# Exploring a nanobody interface with a SigE family sigma factor

The target is a SigE family RNA polymerase sigma factor from Propionibacteriales, possibly a single domain of it. The site is mostly helical, with a hydrophobic patch beside an acidic stretch.

Target sequence: MAGGRSEREAEFVAFATARTPTLFRLALLLTGEWYAAEDLVQDTLATVYRRWGRVAAAANPAAYARATLVNTHLSARRRRSSTERPVPEPDAGVTHDPDPALRATLLGALARLEPADRAVVVLRFWEDLDVAATAELVGSTPTAVRARCHRALGRLRDLLGHDLHHLRTD

Starting nanobody: QVQLVESGGGLVQAGGSLRLSCAASGSLSSFSGIGWYRQAPGKERELVAAIFSLLGVPYYADSVKGRFTISRDNAKNTVYLQMNSLKPEDTAVYYCAASKKGKKNYYWGQGTQVTVSS

In silico complex, binder last:
Amino acid sequence: MAGGRSEREAEFVAFATARTPTLFRLALLLTGEWYAAEDLVQDTLATVYRRWGRVAAAANPAAYARATLVNTHLSARRRRSSTERPVPEPDAGVTHDPDPALRATLLGALARLEPADRAVVVLRFWEDLDVAATAELVGSTPTAVRARCHRALGRLRDLLGHDLHHLRTD
Amino acid sequence: QVQLVESGGGLVQAGGSLRLSCAASGSLSSFSGIGWYRQAPGKERELVAAIFSLLGVPYYADSVKGRFTISRDNAKNTVYLQMNSLKPEDTAVYYCAASKKGKKNYYWGQGTQVTVSS
Repeated sequence: MAGGRSEREAEFVAFATARTPTLFRLALLLTGEWYAAEDLVQDTLATVYRRWGRVAAAANPAAYARATLVNTHLSARRRRSSTERPVPEPDAGVTHDPDPALRATLLGALARLEPADRAVVVLRFWEDLDVAATAELVGSTPTAVRARCHRALGRLRDLLGHDLHHLRTD
Repeated sequence: QVQLVESGGGLVQAGGSLRLSCAASGSLSSFSGIGWYRQAPGKERELVAAIFSLLGVPYYADSVKGRFTISRDNAKNTVYLQMNSLKPEDTAVYYCAASKKGKKNYYWGQGTQVTVSS
């Protein structure tokens, strides 16, 4: 169909298809729930598509998409905090999917962190961003990122026991 | 209310093909994503493939990439999973699942059995 699909759409779909595995993993770690992760990826892809000319021309389109995902997530949390109820605590330990006990416990523990702390620890240790890059991405300072990491790792250790010693980066 | 009805499962020899269908009771555009999970006896349910409403962008699990293709027909509110080069390890109940923006749960179909014999 001549009017059904443009070159712009084809380029975007190819990019998005290559990125969805990494974007979905990050979204799952940040949200704690498969359905919320799908929503976040969908919203992220919509934003990237709307800005496709800019994203395709960026020095690192994959990093652009990751930043978009993180910013989309954090903006949604700010709106909820300012207008209604506290951040819900997803119960990843009572999922409908049969996950390994350790993975379910980890996602559940991450979900119990405050959103800013969770974002920082996920970016630092699952996305392997350094402190400076993490601070820039979340709109914070390196000092605040270090403090959030310290608190988040301490909280995770308390929730999961001592299994987390190898996740720290000093 | 969302209803998802799977069809197309069955028994097939290794190396063969099947096409699963998932008919949704409402517009596919109302979902953030719709896709297929599978669960073998005694195993974890796992996401196999999903299709996002934006331009039909697909996601595939590594175990099926290159062998399975997810697609949709918006006019029929139906999502398809074309499964090629099937292996005994693909034997499972396959579930269609969808989520709507802001919901804390999935809508699940009843499942369809896929059995791949050696």

Residues are numbered sequentially along each chain, not by an antibody scheme. Every structure and outcome here is computed, and none has been checked in the laboratory. Each trial changes the parent, the best design up to that point.

## 1. S32->N and K104->I

What do S32->N in CDR1 and K104->I in CDR3 do together?

Prediction: Computed binding goes down sharply. In the parent, S32 hydrogen-bonds to target D39 and K104 rests against target Y35. The variant cannot be placed reliably, and neither change can be singled out.

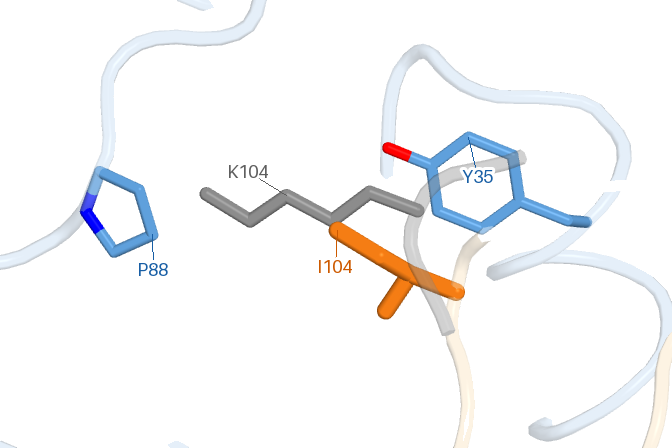
K104->I near target Y35 and P88, overlaid on the parent's pose, with the old side chain gray, the new orange and target residues blue. Here and below, any dashes link polar atoms that lie close in one sampled model; the discussion ignores those that don't recur across predictions.

## 2. G33->A and G102->L

How does the binder respond to G33->A in CDR1 with G102->L in CDR3?

Prediction: Computed binding falls steeply. Binder G33 only grazes target E38, while the G102 backbone hydrogen-bonds to target D39. Added side chains may crowd or strain these loops, but no dependable pose shows how.

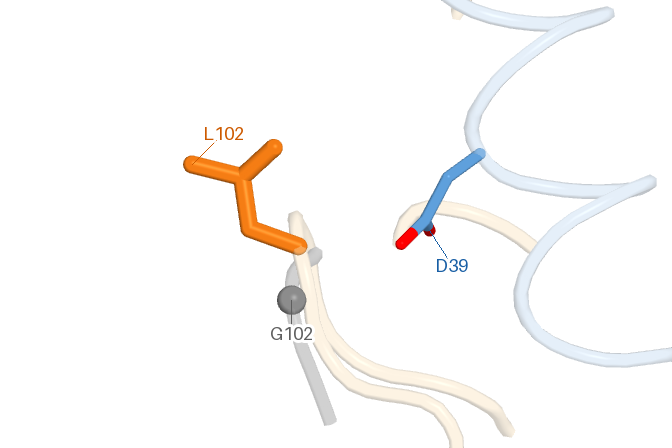
G102->L beside target D39, overlaid on the parent's pose.

## 3. K101->W

What follows from K101->W in CDR3?

Prediction: Computed binding goes far down. Binder K101 lies against target D39 and forms a salt bridge with target D43. Bulky, neutral tryptophan cannot supply that charge pairing, which may be why no clear pose emerges.

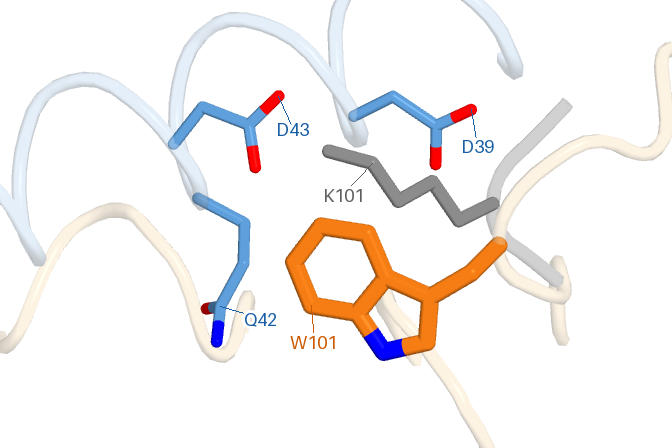
K101->W near target D39, Q42 and D43, overlaid on the parent's pose.

## 4. S32->T and S99->Q

What happens with S32->T in CDR1 and S99->Q in CDR3?

Prediction: The pair sends computed binding down heavily. The parent's serines hydrogen-bond to target D39 and E38, respectively. Both replacements are polar but larger, so fit may be the problem, although the variant's placement is uncertain.

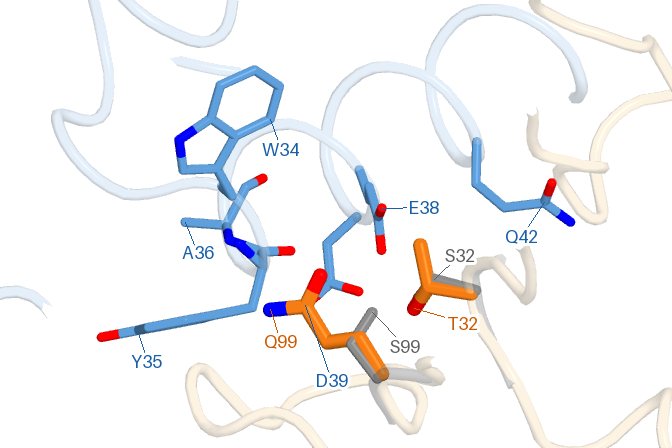
S32->T and S99->Q near target E38 and D39, overlaid on the parent's pose.

## 5. K101->F

How does K101->F in CDR3 fare?

Prediction: Computed binding drops sharply, leaving no trustworthy pose. Phenylalanine is smaller than tryptophan but equally unable to form the salt bridge to target D43, suggesting that charge matters here.

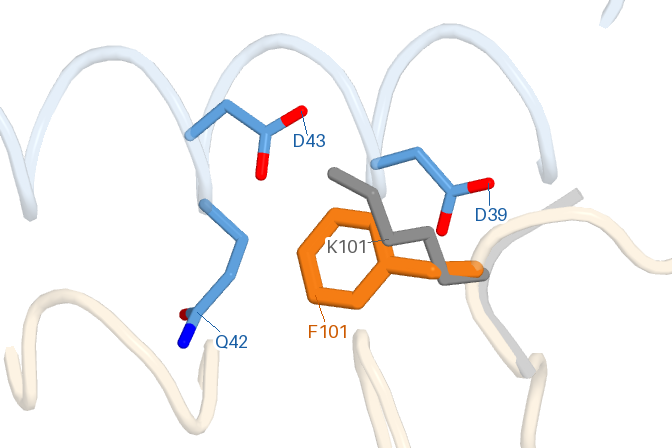
K101->F near target D39 and D43, overlaid on the parent's pose.

## 6. F52->R and S99->I

What is the effect of F52->R in CDR2 with S99->I in CDR3?

Prediction: Computed binding goes down by a wide margin. Binder F52 sits against target E38 and V41, and binder S99 hydrogen-bonds to that same glutamate. Arginine may bury a charge, and isoleucine lacks the hydroxyl. Either could explain the absence of a reliable pose.

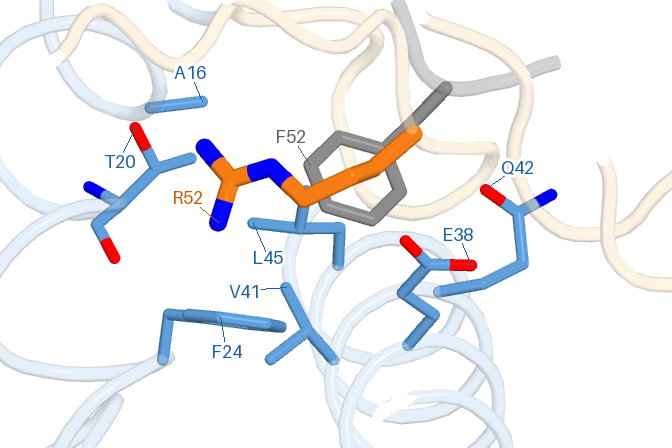
F52->R among target F24, E38 and V41, overlaid on the parent's pose.

## 7. Y106->R

What does Y106->R in CDR3 do?

Prediction: Computed binding goes up, and this variant becomes the parent. Binder Y106 contacts target W34, Y35 and E38, hydrogen-bonding to the last. Arginine keeps the aromatic neighbours and forms salt bridges with target E38 and D99, probably a better match for this acidic surface. Binder Y59 also gains contact with target F24.

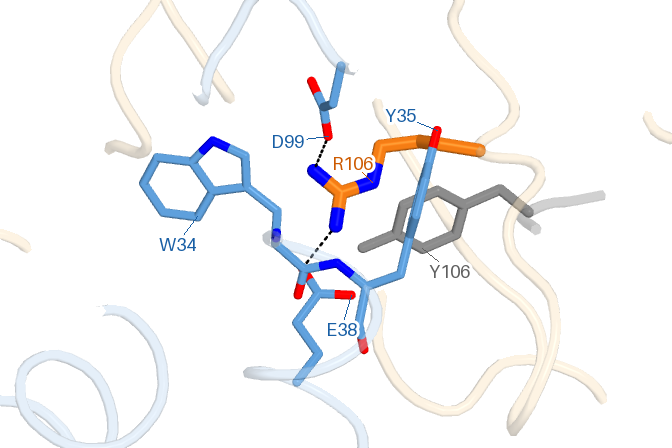
Y106->R with target W34, Y35, E38 and D99.

## 8. V57->F and K101->R

How do V57->F in CDR2 and K101->R in CDR3 combine?

Prediction: Computed binding plunges. In the parent, V57 touches target A16 and K101 pairs with target D43. Arginine preserves the charge, so size or shape at either position may be responsible, but the new contacts remain unresolved.

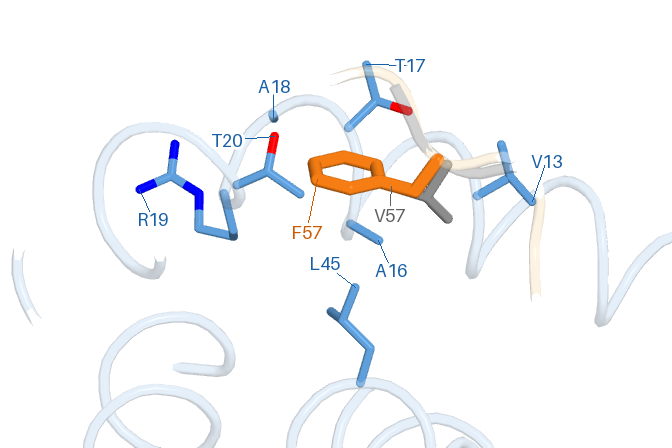
V57->F near target A16, T17 and L45, overlaid on the parent's pose.

## 9. R106->T

What comes of R106->T in CDR3?

Prediction: Computed binding goes down steeply, with no credible pose. Short, neutral threonine cannot reproduce arginine's salt bridges to target E38 and D99, and may not reach target W34 and Y35.

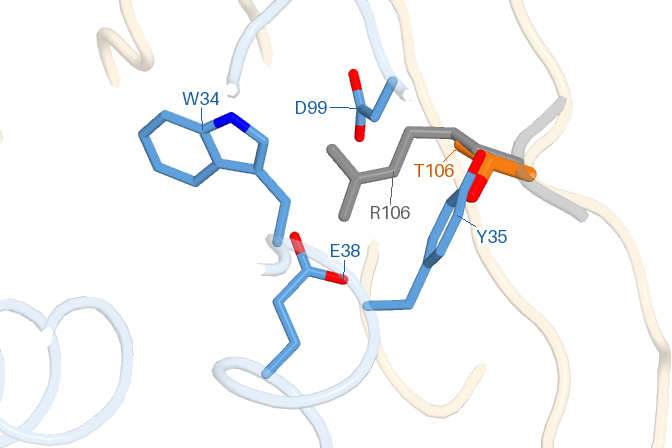
R106->T near target W34, Y35, E38 and D99, overlaid on the parent's pose.

## 10. K104->R

How does K104->R in CDR3 compare with the parent?

Prediction: Computed binding holds about level, so the parent stays. Both side chains lie against target Y35, and both residues hydrogen-bond to it, lysine by a backbone bond. The two appear to do similar work.

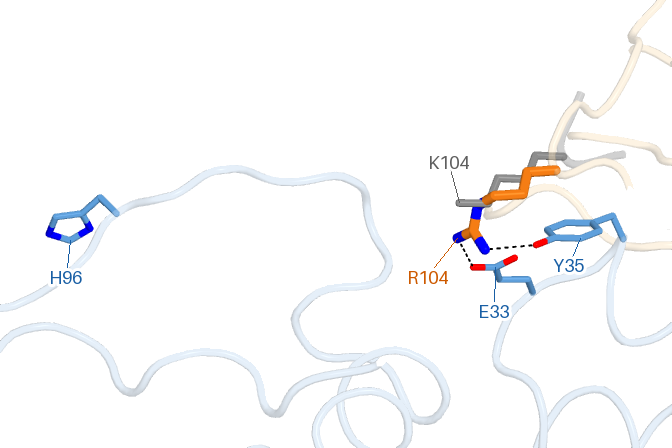
K104->R with target E33, Y35 and H96.

## 11. G33->T and K104->R

What happens when G33->T in CDR1 accompanies K104->R?

Prediction: Computed binding goes up strongly, and both changes enter the parent. Binder R104 stays against target Y35 and now forms a salt bridge with target E33. Binder T33 just brushes target E38, where glycine has no steady contact.

Framework residues also engage: Y37 meets target V94, E44 meets target G93, and R45 hydrogen-bonds to that glycine, backbone to backbone. Meanwhile, binder P58 loses its hydrogen bond to target T20, and binder Y59 leaves target P21. Since K104->R alone is neutral, threonine seems to matter, at least alongside R104, perhaps by adjusting how the binder sits.

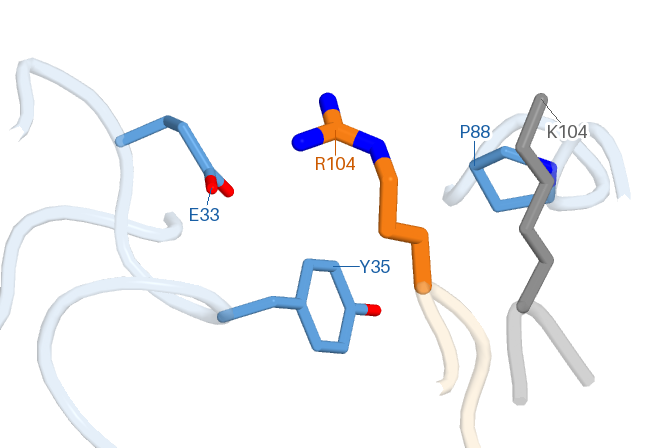
K104->R near target E33, Y35 and P88, with the earlier binder overlaid on the new pose.

## 12. L55->F

What is the result of L55->F in CDR2?

Prediction: Computed binding is essentially unchanged, and leucine stays. Phenylalanine keeps the contacts with target E9, F12 and Y49 but loses target V13. This patch appears to accept either hydrophobic side chain.

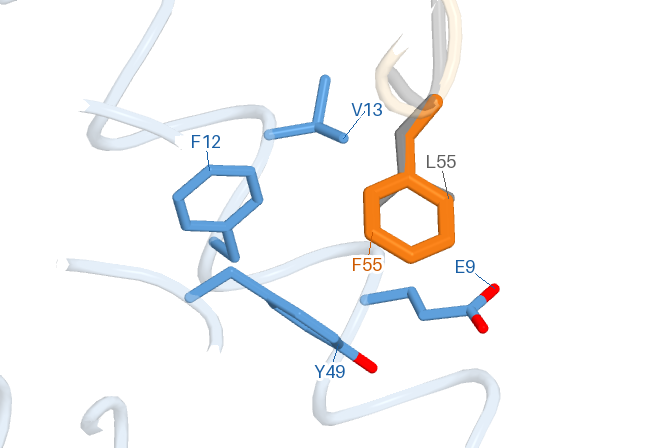
L55->F with target E9, F12, V13 and Y49.

## 13. G102->V and R106->H

How do G102->V and R106->H, both in CDR3, affect the design?

Prediction: Computed binding goes down. Valine loses glycine's backbone hydrogen bond to target D39, while histidine still touches target Y35 but lacks the salt bridge to target E38. The pose shifts, and binder Y37, E44 and R45 lose contacts along target G93 to T95. New contacts, including binder L47 with target F24, apparently do not compensate. Either change could be responsible.

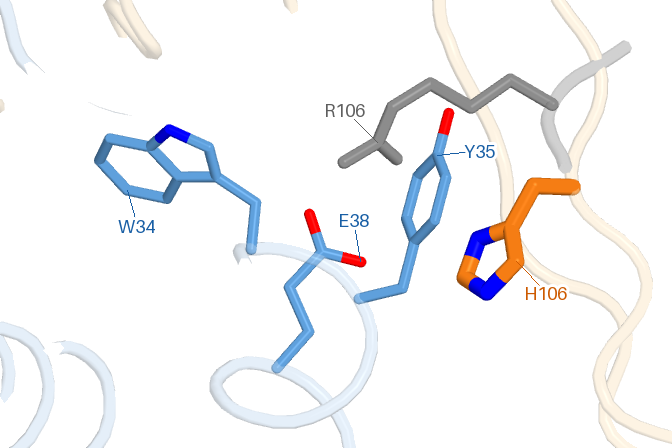
R106->H with target W34, Y35 and E38.

## 14. R106->I

Where does R106->I in CDR3 leave the design?

Prediction: Computed binding declines. Isoleucine keeps the contact with target Y35 but gives up the salt bridge to target E38. Binder Y37 picks up a hydrogen bond to that glutamate, while binder F52 loses target F24 and L45. Hydrophobic contact alone seems a poor substitute for arginine.

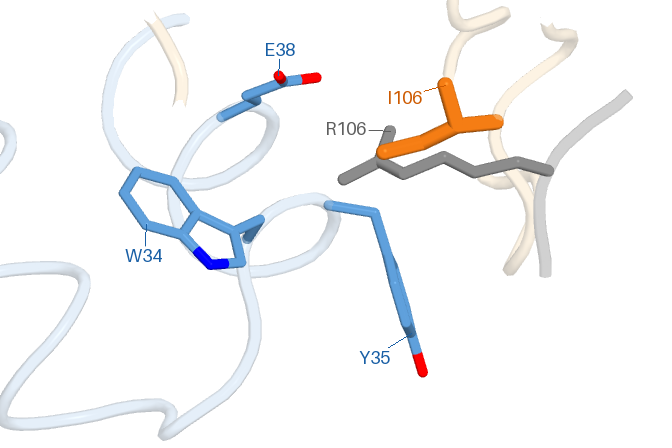
R106->I with target W34, Y35 and E38.

## 15. F52->L

What does F52->L in CDR2 bring?

Prediction: Computed binding stays about the same, and the parent is retained. Leucine keeps target F24 and Q42 but loses target V41 and L45, and binder Y59 loses its hydrogen bond to target E38. Gains in CDR1 may offset this: S32 makes a backbone hydrogen bond with target Q42, and T33 settles against target E38.

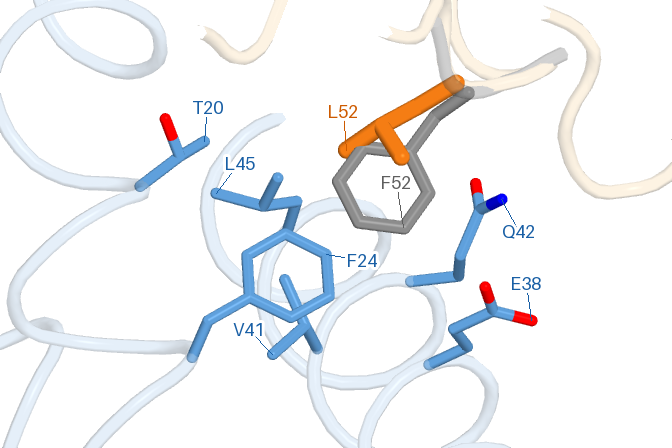
F52->L with target F24, V41, Q42 and L45.

## What this target wants from a binder

The best design comes from trial 11 and carries G33->T, K104->R and Y106->R. Its computed binding is far above that of the start, and its interface is predicted with confidence.

Final sequence: QVQLVESGGGLVQAGGSLRLSCAASGSLSSFSTIGWYRQAPGKERELVAAIFSLLGVPYYADSVKGRFTISRDNAKNTVYLQMNSLKPEDTAVYYCAASKKGKRNRYWGQGTQVTVSS

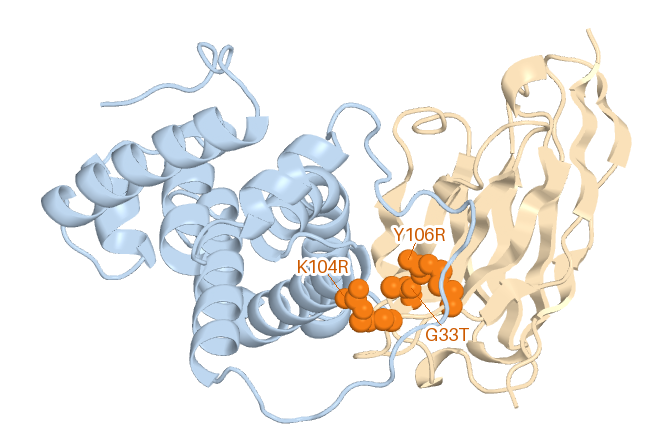
The final complex, with the target pale blue, the binder pale orange and side chains that differ from the start as orange spheres.

The predictions favor a positively charged CDR3 facing the acidic stretch, with binder K101, R104 and R106 pairing with target D43, E33 and E38, respectively. Small binder residues S99 and G102 add hydrogen bonds, and threonine is favored at binder position 33 alongside R104.

On the hydrophobic patch, they favor nonpolar CDR2 side chains at positions 52, 54, 55 and 57, supported by Y59. Leucine and phenylalanine serve about equally at 52 and 55. Framework Y37, E44, R45 and W108 hold the target loop from G93 to T95.

The predictions argue against tryptophan or phenylalanine at binder position 101, and against threonine or isoleucine at 106. Enlarging binder S32, V57, S99 or G102, or putting a charge at 52, also looks risky, though that evidence comes only from paired changes.